Review of an antibody Fv designed against a sulfurtransferase

The target was a sulfurtransferase from Pseudomonadota.

Target sequence: MASQYPPRSAMPRFDANGFLTEPELWDEQLAERIARSDGLAPLTPEHWKIIHCLREHYRQHGAMPLPLHHVCHLNDMDRHCVEQLFPSEREAWRIAGLPDPGEEARAYMM

Starting Fv, numbered sequentially along each chain: VH: QVQLVQSGAEVKKPGSSVKVSCKASGGNFSIMQLHWVRQAPGQGLEWMGEINVLLDKADYNQRFKGRVTITADESTSTAYMELSSLRSEDTAVYYCARARGDSTDDALEIWGQGTLVTVSS VL: DIVMTQTPLSLSVTPGQPASISCRSSQSVVNDDGNNLLHWYLQKPGQSPQLLIYEASNRASGVPDRFSGSGSGTDFTLKISRVEAEDVGVYYCMQSEYDPITFGQGTKLEIK

Structure prediction before any mutation:
Amino acid sequence: MASQYPPRSAMPRFDANGFLTEPELWDEQLAERIARSDGLAPLTPEHWKIIHCLREHYRQHGAMPLPLHHVCHLNDMDRHCVEQLFPSEREAWRIAGLPDPGEEARAYMM
Amino acid sequence: QVQLVQSGAEVKKPGSSVKVSCKASGGNFSIMQLHWVRQAPGQGLEWMGEINVLLDKADYNQRFKGRVTITADESTSTAYMELSSLRSEDTAVYYCARARGDSTDDALEIWGQGTLVTVSS
Amino acid sequence: DIVMTQTPLSLSVTPGQPASISCRSSQSVVNDDGNNLLHWYLQKPGQSPQLLIYEASNRASGVPDRFSGSGSGTDFTLKISRVEAEDVGVYYCMQSEYDPITFGQGTKLEIK
Repeated sequence: MASQYPPRSAMPRFDANGFLTEPELWDEQLAERIARSDGLAPLTPEHWKIIHCLREHYRQHGAMPLPLHHVCHLNDMDRHCVEQLFPSEREAWRIAGLPDPGEEARAYMM
Repeated sequence: QVQLVQSGAEVKKPGSSVKVSCKASGGNFSIMQLHWVRQAPGQGLEWMGEINVLLDKADYNQRFKGRVTITADESTSTAYMELSSLRSEDTAVYYCARARGDSTDDALEIWGQGTLVTVSS
Repeated sequence: DIVMTQTPLSLSVTPGQPASISCRSSQSVVNDDGNNLLHWYLQKPGQSPQLLIYEASNRASGVPDRFSGSGSGTDFTLKISRVEAEDVGVYYCMQSEYDPITFGQGTKLEIK
């Protein structure tokens, strides 16, 4: 019953829209590689505050819309901090290693 | 739409090496998962290995015992497969293929045209 | 290695008739999420392989609905409801749950 062959190692994979398919495979090194691919590196402490806030939101609520001004406020930042630190909310979501939020959610990410 | 274009056919002597290229266009190369599969004349398909381009991390079929090296060059959107210590049984068509990106299932969605490598003395 | 066994190895079909190809794996290819990591490819004469079915039952983009896949665990079937001349070639199953990725031997489909 037990397999005598190891399952394939779970390596980070990205869907056609550029989102990590398994958020459990995320780590900060992966975040830095995604950011560098987007032309945004190195990540600053302010970036990390936002990234971890997004990941905690996902852990609690999945892909539910997140009011960005709340994220910024909770981190004592300007209410537009996501647009100031990231090319877009979509890219912040990608760097945070969160899965494709669905077509409707993608349309609302600014 | 993603296309994979491979380098041309090669004739090699036993004991030498071959390096086949696979140029990707029409997609984001940095997030691709690229696989190499070969097919000896009249035979089935044999998986050789893969590369996760973003991580620059390759995984190999152990049957090749370190004879295979898979790399990627993001500046040219090109992956490479190098097979060393060639033998006559390495005569095959070598394919590169891109895995589906929206899952970890490794179904090979896009295939290159194949590169014939002939190993003869 | 996980052995993938296809039957039959050769199949001759009158156009318009159905065809069925079996693929059996030496152990279950279901991943931790309950998905069957079993895929089907067609290699037409002189061409590269093309993906037909992924995860046992999902048709790839552009694949006609006369192709269907079914099965789970170790036993999988590819069906063609009405064979057409363009369906000629060699059909392969592939498992991707275990290292190394392995293919079946292939099933050659010919028109009679």

All structures and changes in binding described here came from computation, and none was measured.

The first variant, heavy-chain Ser103Asp/light-chain Tyr98Ala, left predicted binding essentially unchanged. Light-chain Tyr98 had lain against target Ser3, Tyr5, Pro6 and Pro7, whereas alanine reached only Tyr5. Heavy-chain Ser103 had grazed target Arg13, and the aspartate met Thr21 instead. The replacements may have offset each other or mattered little, and the starting design remained the reference.

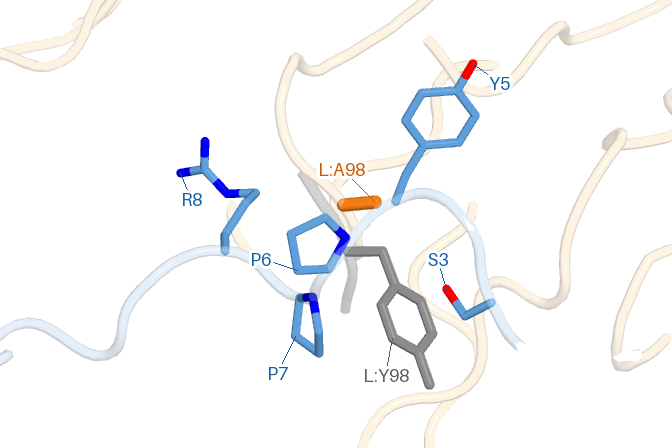
Light-chain Tyr98Ala, with the old side chain in gray, the new one in orange, and target residues including Tyr5, Pro6 and Pro7 in blue. The close-ups each come from a single predicted structure, whose polar contacts are dashed; the description keeps to bonds found in a majority of the models.

Heavy-chain Leu54Ile improved predicted binding. In CDR-H2, isoleucine kept leucine's contacts with target Phe14, Arg33 and Ile34, added Leu30, and made a backbone hydrogen bond to Arg33. Branching nearer the backbone probably suited this largely hydrophobic patch along a target helix. This variant became the reference.

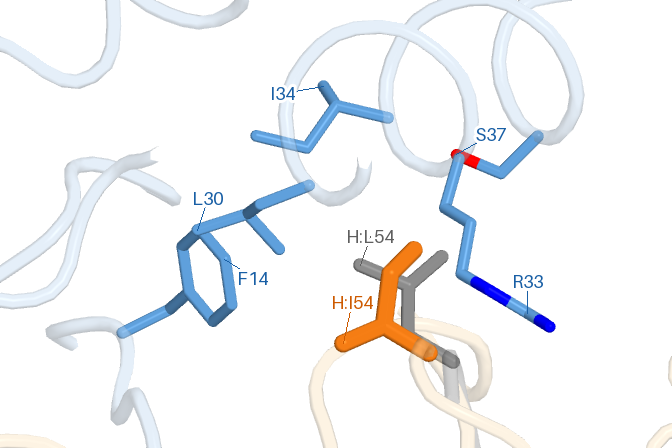
Heavy-chain Leu54Ile beside target Phe14, Leu30, Arg33 and Ile34.

With heavy-chain Thr104Asn/light-chain Tyr98Met, predicted affinity rose. The CDR-H3 threonine had simply rested against target Arg13, while asparagine added hydrogen bonds to Arg13, Glu22 and the Met11 backbone. An amide both donates and accepts hydrogen bonds, which plausibly suited a site between opposite charges. The CDR-L3 methionine retained target Tyr5 and Pro7 but gave up Pro6, whose backbone now bonded to that of light-chain Asp99. Neither replacement was tested alone, and both were carried forward.

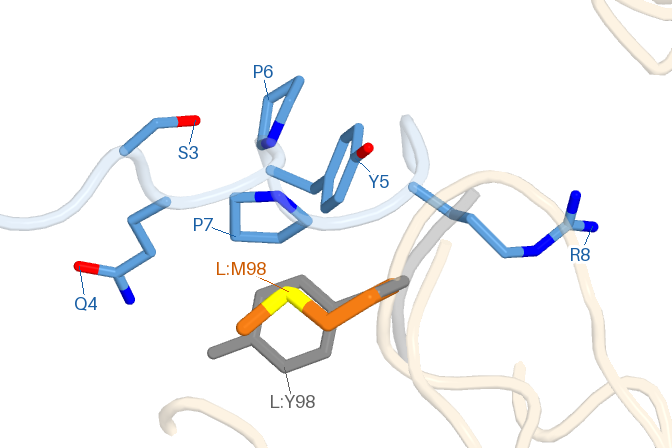
Light-chain Tyr98Met with the target segment from Ser3 to Arg8.

Heavy-chain Gln33Asp/Asn104Glu was far inferior to the reference by the score. The CDR-H1 aspartate added a salt bridge to glutamine's existing contact with target Arg13. Glutamate, however, lost the asparagine's hydrogen bonds and put a negative charge beside target Glu22. That loss and repulsion probably outweighed the new salt bridge, although the two replacements were not separated.

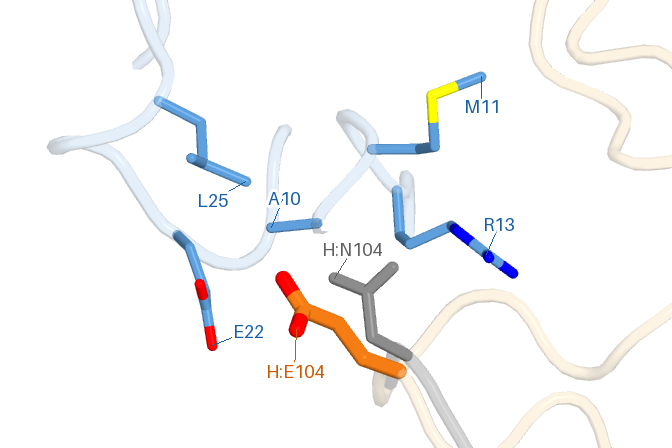
Heavy-chain Asn104Glu near target Met11, Arg13 and Glu22.

Heavy-chain Leu55Trp sharply reduced predicted binding. Leucine had sat against target Pro12, whereas tryptophan lay on Leu30 and Arg33, keeping the backbone hydrogen bond to Arg33. Neighbouring heavy-chain Ile54 lost target Leu30, and CDR-H3 lost contacts with target Asp15 and Arg13. The large ring appeared to disturb the fit well beyond its own position.

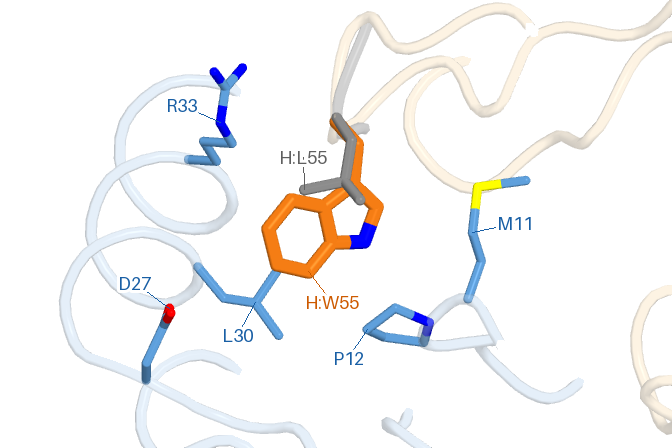
Heavy-chain Leu55Trp among target Pro12, Leu30 and Arg33.

Heavy-chain Asn52Val made the Fv much less likely to bind, by the model. This CDR-H2 asparagine had touched target Met11 and hydrogen-bonded to the Pro12 backbone. The variant could not be placed reliably on the target, so its contacts were unknown. Valine's branched shape and lack of a polar group may both have contributed.

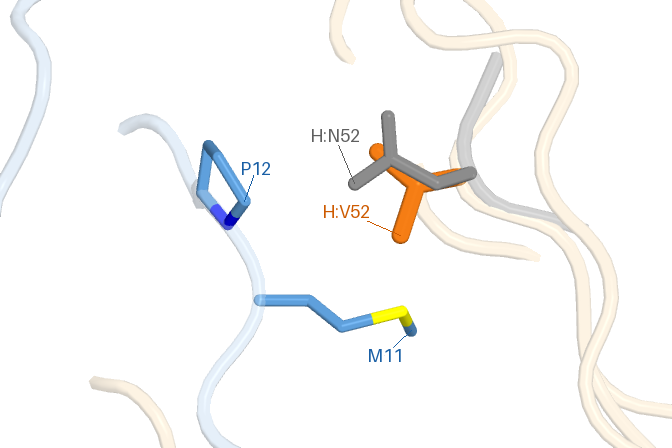
Heavy-chain Asn52Val with target Met11 and Pro12.

For heavy-chain Gln33Arg/Leu55Tyr, predicted affinity fell steeply. Arginine held no stable contact where glutamine had met target Arg13, possibly because the positive charges repelled. Tyrosine kept leucine's contact with target Pro12 and spread over Tyr5, Pro6, Met11, Leu30 and Arg33. Yet CDR-H3 lost the same contacts as with tryptophan, suggesting that a bulky ring here gained surface at the expense of the wider fit.

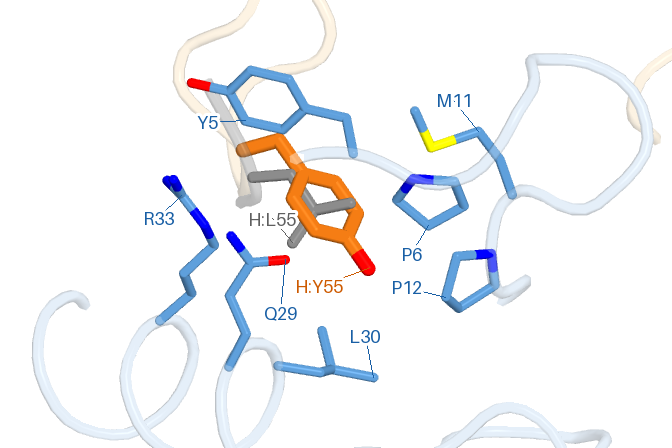
Heavy-chain Leu55Tyr amid target Tyr5, Pro6, Met11, Pro12, Leu30 and Arg33.

Heavy-chain Ile54Leu/Ser103Ile was inferior by the score. Restoring leucine gave up target Leu30, consistent with the earlier preference for isoleucine. In CDR-H3, the new isoleucine only brushed target Arg13, to which serine's backbone had hydrogen-bonded, although the backbone of heavy-chain Arg100 picked up such a bond. Either replacement could have contributed.

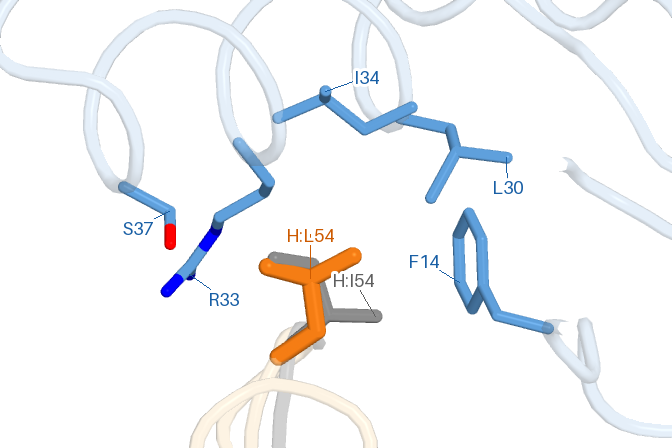
Heavy-chain Ile54Leu beside target Phe14, Leu30, Arg33 and Ile34.

Heavy-chain Asp56Glu/Ser103Thr was superior by the score. The CDR-H2 aspartate had scarcely reached target Arg33, while glutamate, longer by a methylene, formed a salt bridge with it. Threonine preserved serine's backbone hydrogen bond to target Arg13, and light-chain Gln27 gained a hydrogen bond to target Ser3. The salt bridge was a plausible explanation, though no variant isolated it. Both replacements entered the reference.

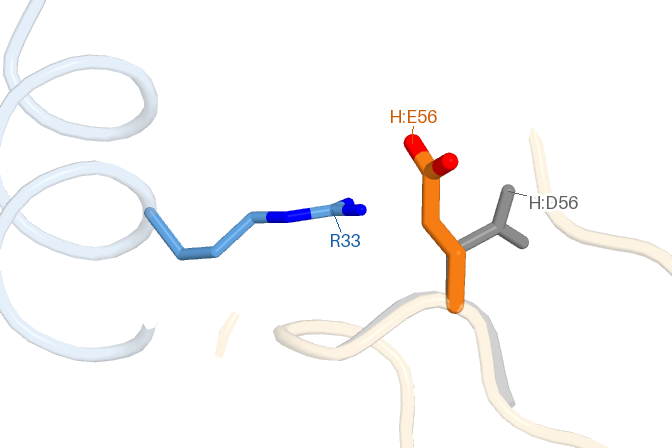
Heavy-chain Asp56Glu with target Arg33.

With heavy-chain Leu55Phe/light-chain Ser96Asp, predicted binding was greatly reduced. In the reference, the leucine contacted target Pro12 and the CDR-L3 serine's backbone bonded to target Arg8. No dependable bound arrangement emerged for the variant, so contacts could not explain the result. It did match the outcomes of the other aromatic replacements of heavy-chain Leu55.

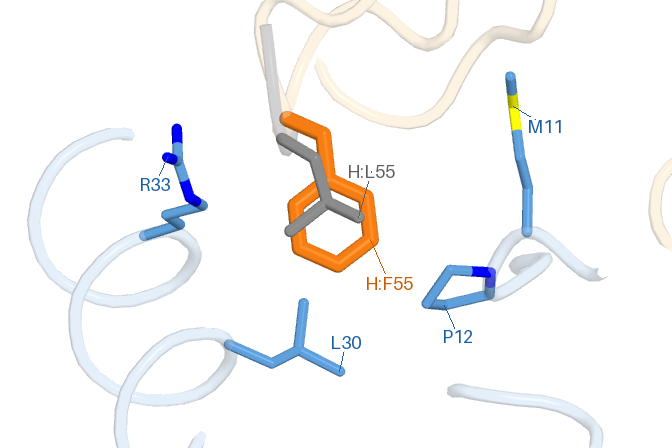
Heavy-chain Leu55Phe with target Met11, Pro12, Leu30 and Arg33.

Heavy-chain Asn52Met/Asn104Gln lowered predicted affinity. Methionine kept target Met11 and reached Phe14, but lacked asparagine's hydrogen bond to the Pro12 backbone. Glutamine preserved the hydrogen bonds to target Met11, Arg13 and Glu22, while heavy-chain Ile54 lost target Leu30. The contacts pointed more toward methionine as the cause, without clearing glutamine.

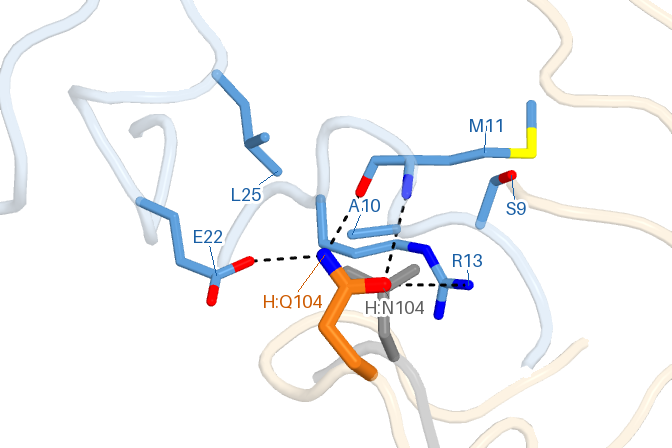
Heavy-chain Asn104Gln near target Ala10, Met11, Arg13 and Glu22.

The variant heavy-chain Asp102Arg/light-chain Gln27Thr was less likely to bind, by the model. Like the CDR-H3 aspartate, arginine lay against target Asp15, and it added a backbone hydrogen bond to Thr21, but the charge reversal produced no salt bridge. The shorter threonine in CDR-L1 lost glutamine's hydrogen bond to target Ser3, and heavy-chain Ile54 again lost target Leu30. These losses may have outweighed the gain.

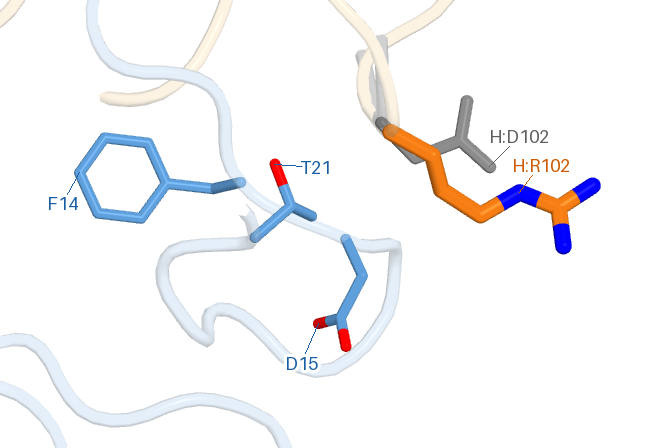
Heavy-chain Asp102Arg beside target Phe14, Asp15 and Thr21.

Heavy-chain Asn52Tyr/light-chain Met98Tyr caused a large fall in predicted affinity. The heavy-chain tyrosine kept asparagine's contact with target Met11 and a hydrogen bond to the Pro12 backbone, and also pressed on Pro12 and Phe14. The light-chain tyrosine regained target Pro6. Elsewhere, heavy-chain Ile54, Gly101 and Asn104 lost contacts with target Leu30, Phe14 and Ala10, respectively. The rings may have displaced nearby loops, and keeping the Pro12 bond was evidently not enough.

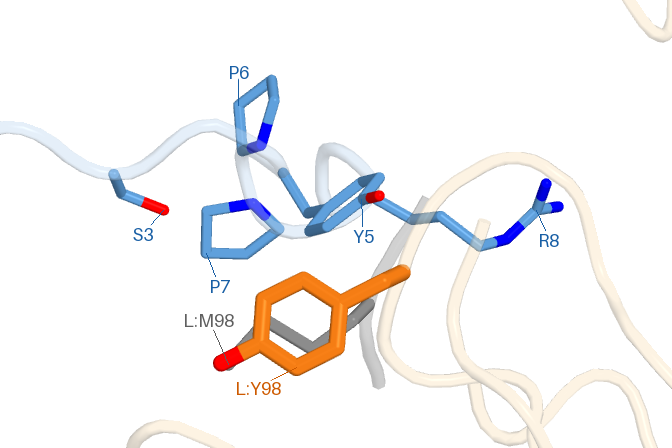
Light-chain Met98Tyr alongside target Tyr5, Pro6 and Pro7.

Light-chain Ser96Tyr/Asp99Tyr was markedly inferior by the score. Both rings lay against target Arg8, but serine's backbone hydrogen bond to it disappeared, as did aspartate's nearby negative charge. The backbone bond to target Pro6 survived, while CDR-H3 lost backbone bonds to target Arg13 and Phe14. Aromatic bulk seemed a poor substitute for small polar residues around this arginine.

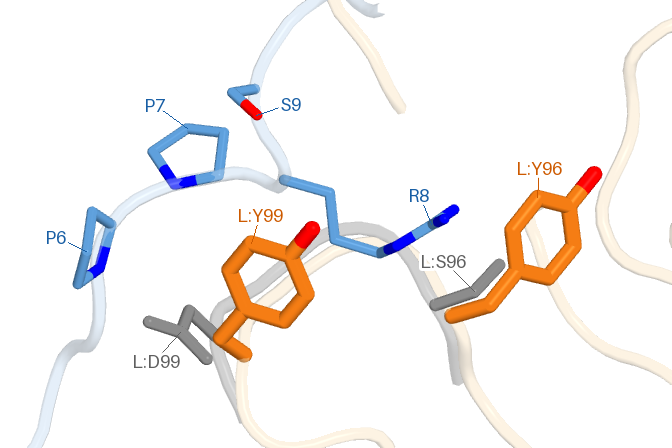
Light-chain Ser96Tyr/Asp99Tyr with target Pro6, Pro7, Arg8 and Ser9.

The best design overall carried heavy-chain Leu54Ile/Asp56Glu/Ser103Thr/Thr104Asn and light-chain Tyr98Met. Its predicted binding was greatly improved over the start, and its interface was modelled with moderate confidence.

Final sequence: VH: QVQLVQSGAEVKKPGSSVKVSCKASGGNFSIMQLHWVRQAPGQGLEWMGEINVILEKADYNQRFKGRVTITADESTSTAYMELSSLRSEDTAVYYCARARGDTNDDALEIWGQGTLVTVSS VL: DIVMTQTPLSLSVTPGQPASISCRSSQSVVNDDGNNLLHWYLQKPGQSPQLLIYEASNRASGVPDRFSGSGSGTDFTLKISRVEAEDVGVYYCMQSEMDPITFGQGTKLEIK

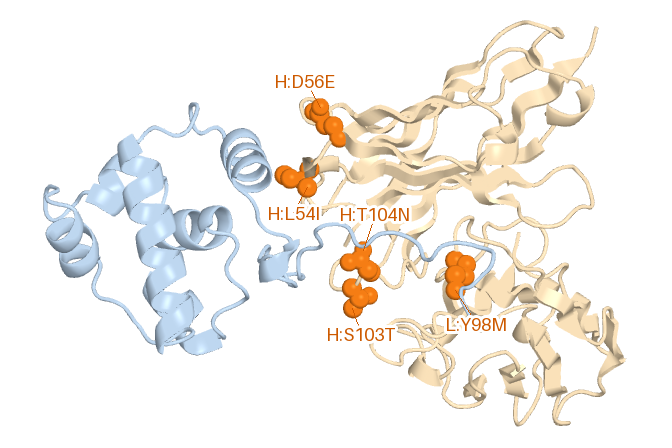
The final complex, with the target in pale blue, the Fv in pale orange, and side chains that differ from the start as orange spheres.

The predictions favored a binder that followed the target loop from Ser3 to Asp15 while CDR-H2 held the helix around Arg33. On the heavy chain, they favored a compact amide at 52 for the target Pro12 backbone, isoleucine at 54 for the hydrophobic patch, and leucine at 55 against Pro12, each supported by a single replacement. Paired replacements gave less direct support to heavy-chain Glu56 reaching target Arg33, a small polar residue at heavy-chain 103, neutral heavy-chain Asn104 between target Arg13 and Glu22, and light-chain Met98 against target Tyr5 and Pro7. Heavy-chain Glu50 paired with target Arg8, and heavy-chain Asp106 with both Arg8 and Arg13, but neither acid was varied.

The predictions disfavored aromatic rings at heavy-chain 55 and hydrophobic or bulky residues at heavy-chain 52. On paired evidence alone, they also disfavored an acid at heavy-chain 104, either charge at heavy-chain 33, and tyrosines at light-chain 96 and 99. Overall, they favored modest changes of shape and reach that preserved the hydrogen bonds along the target loop.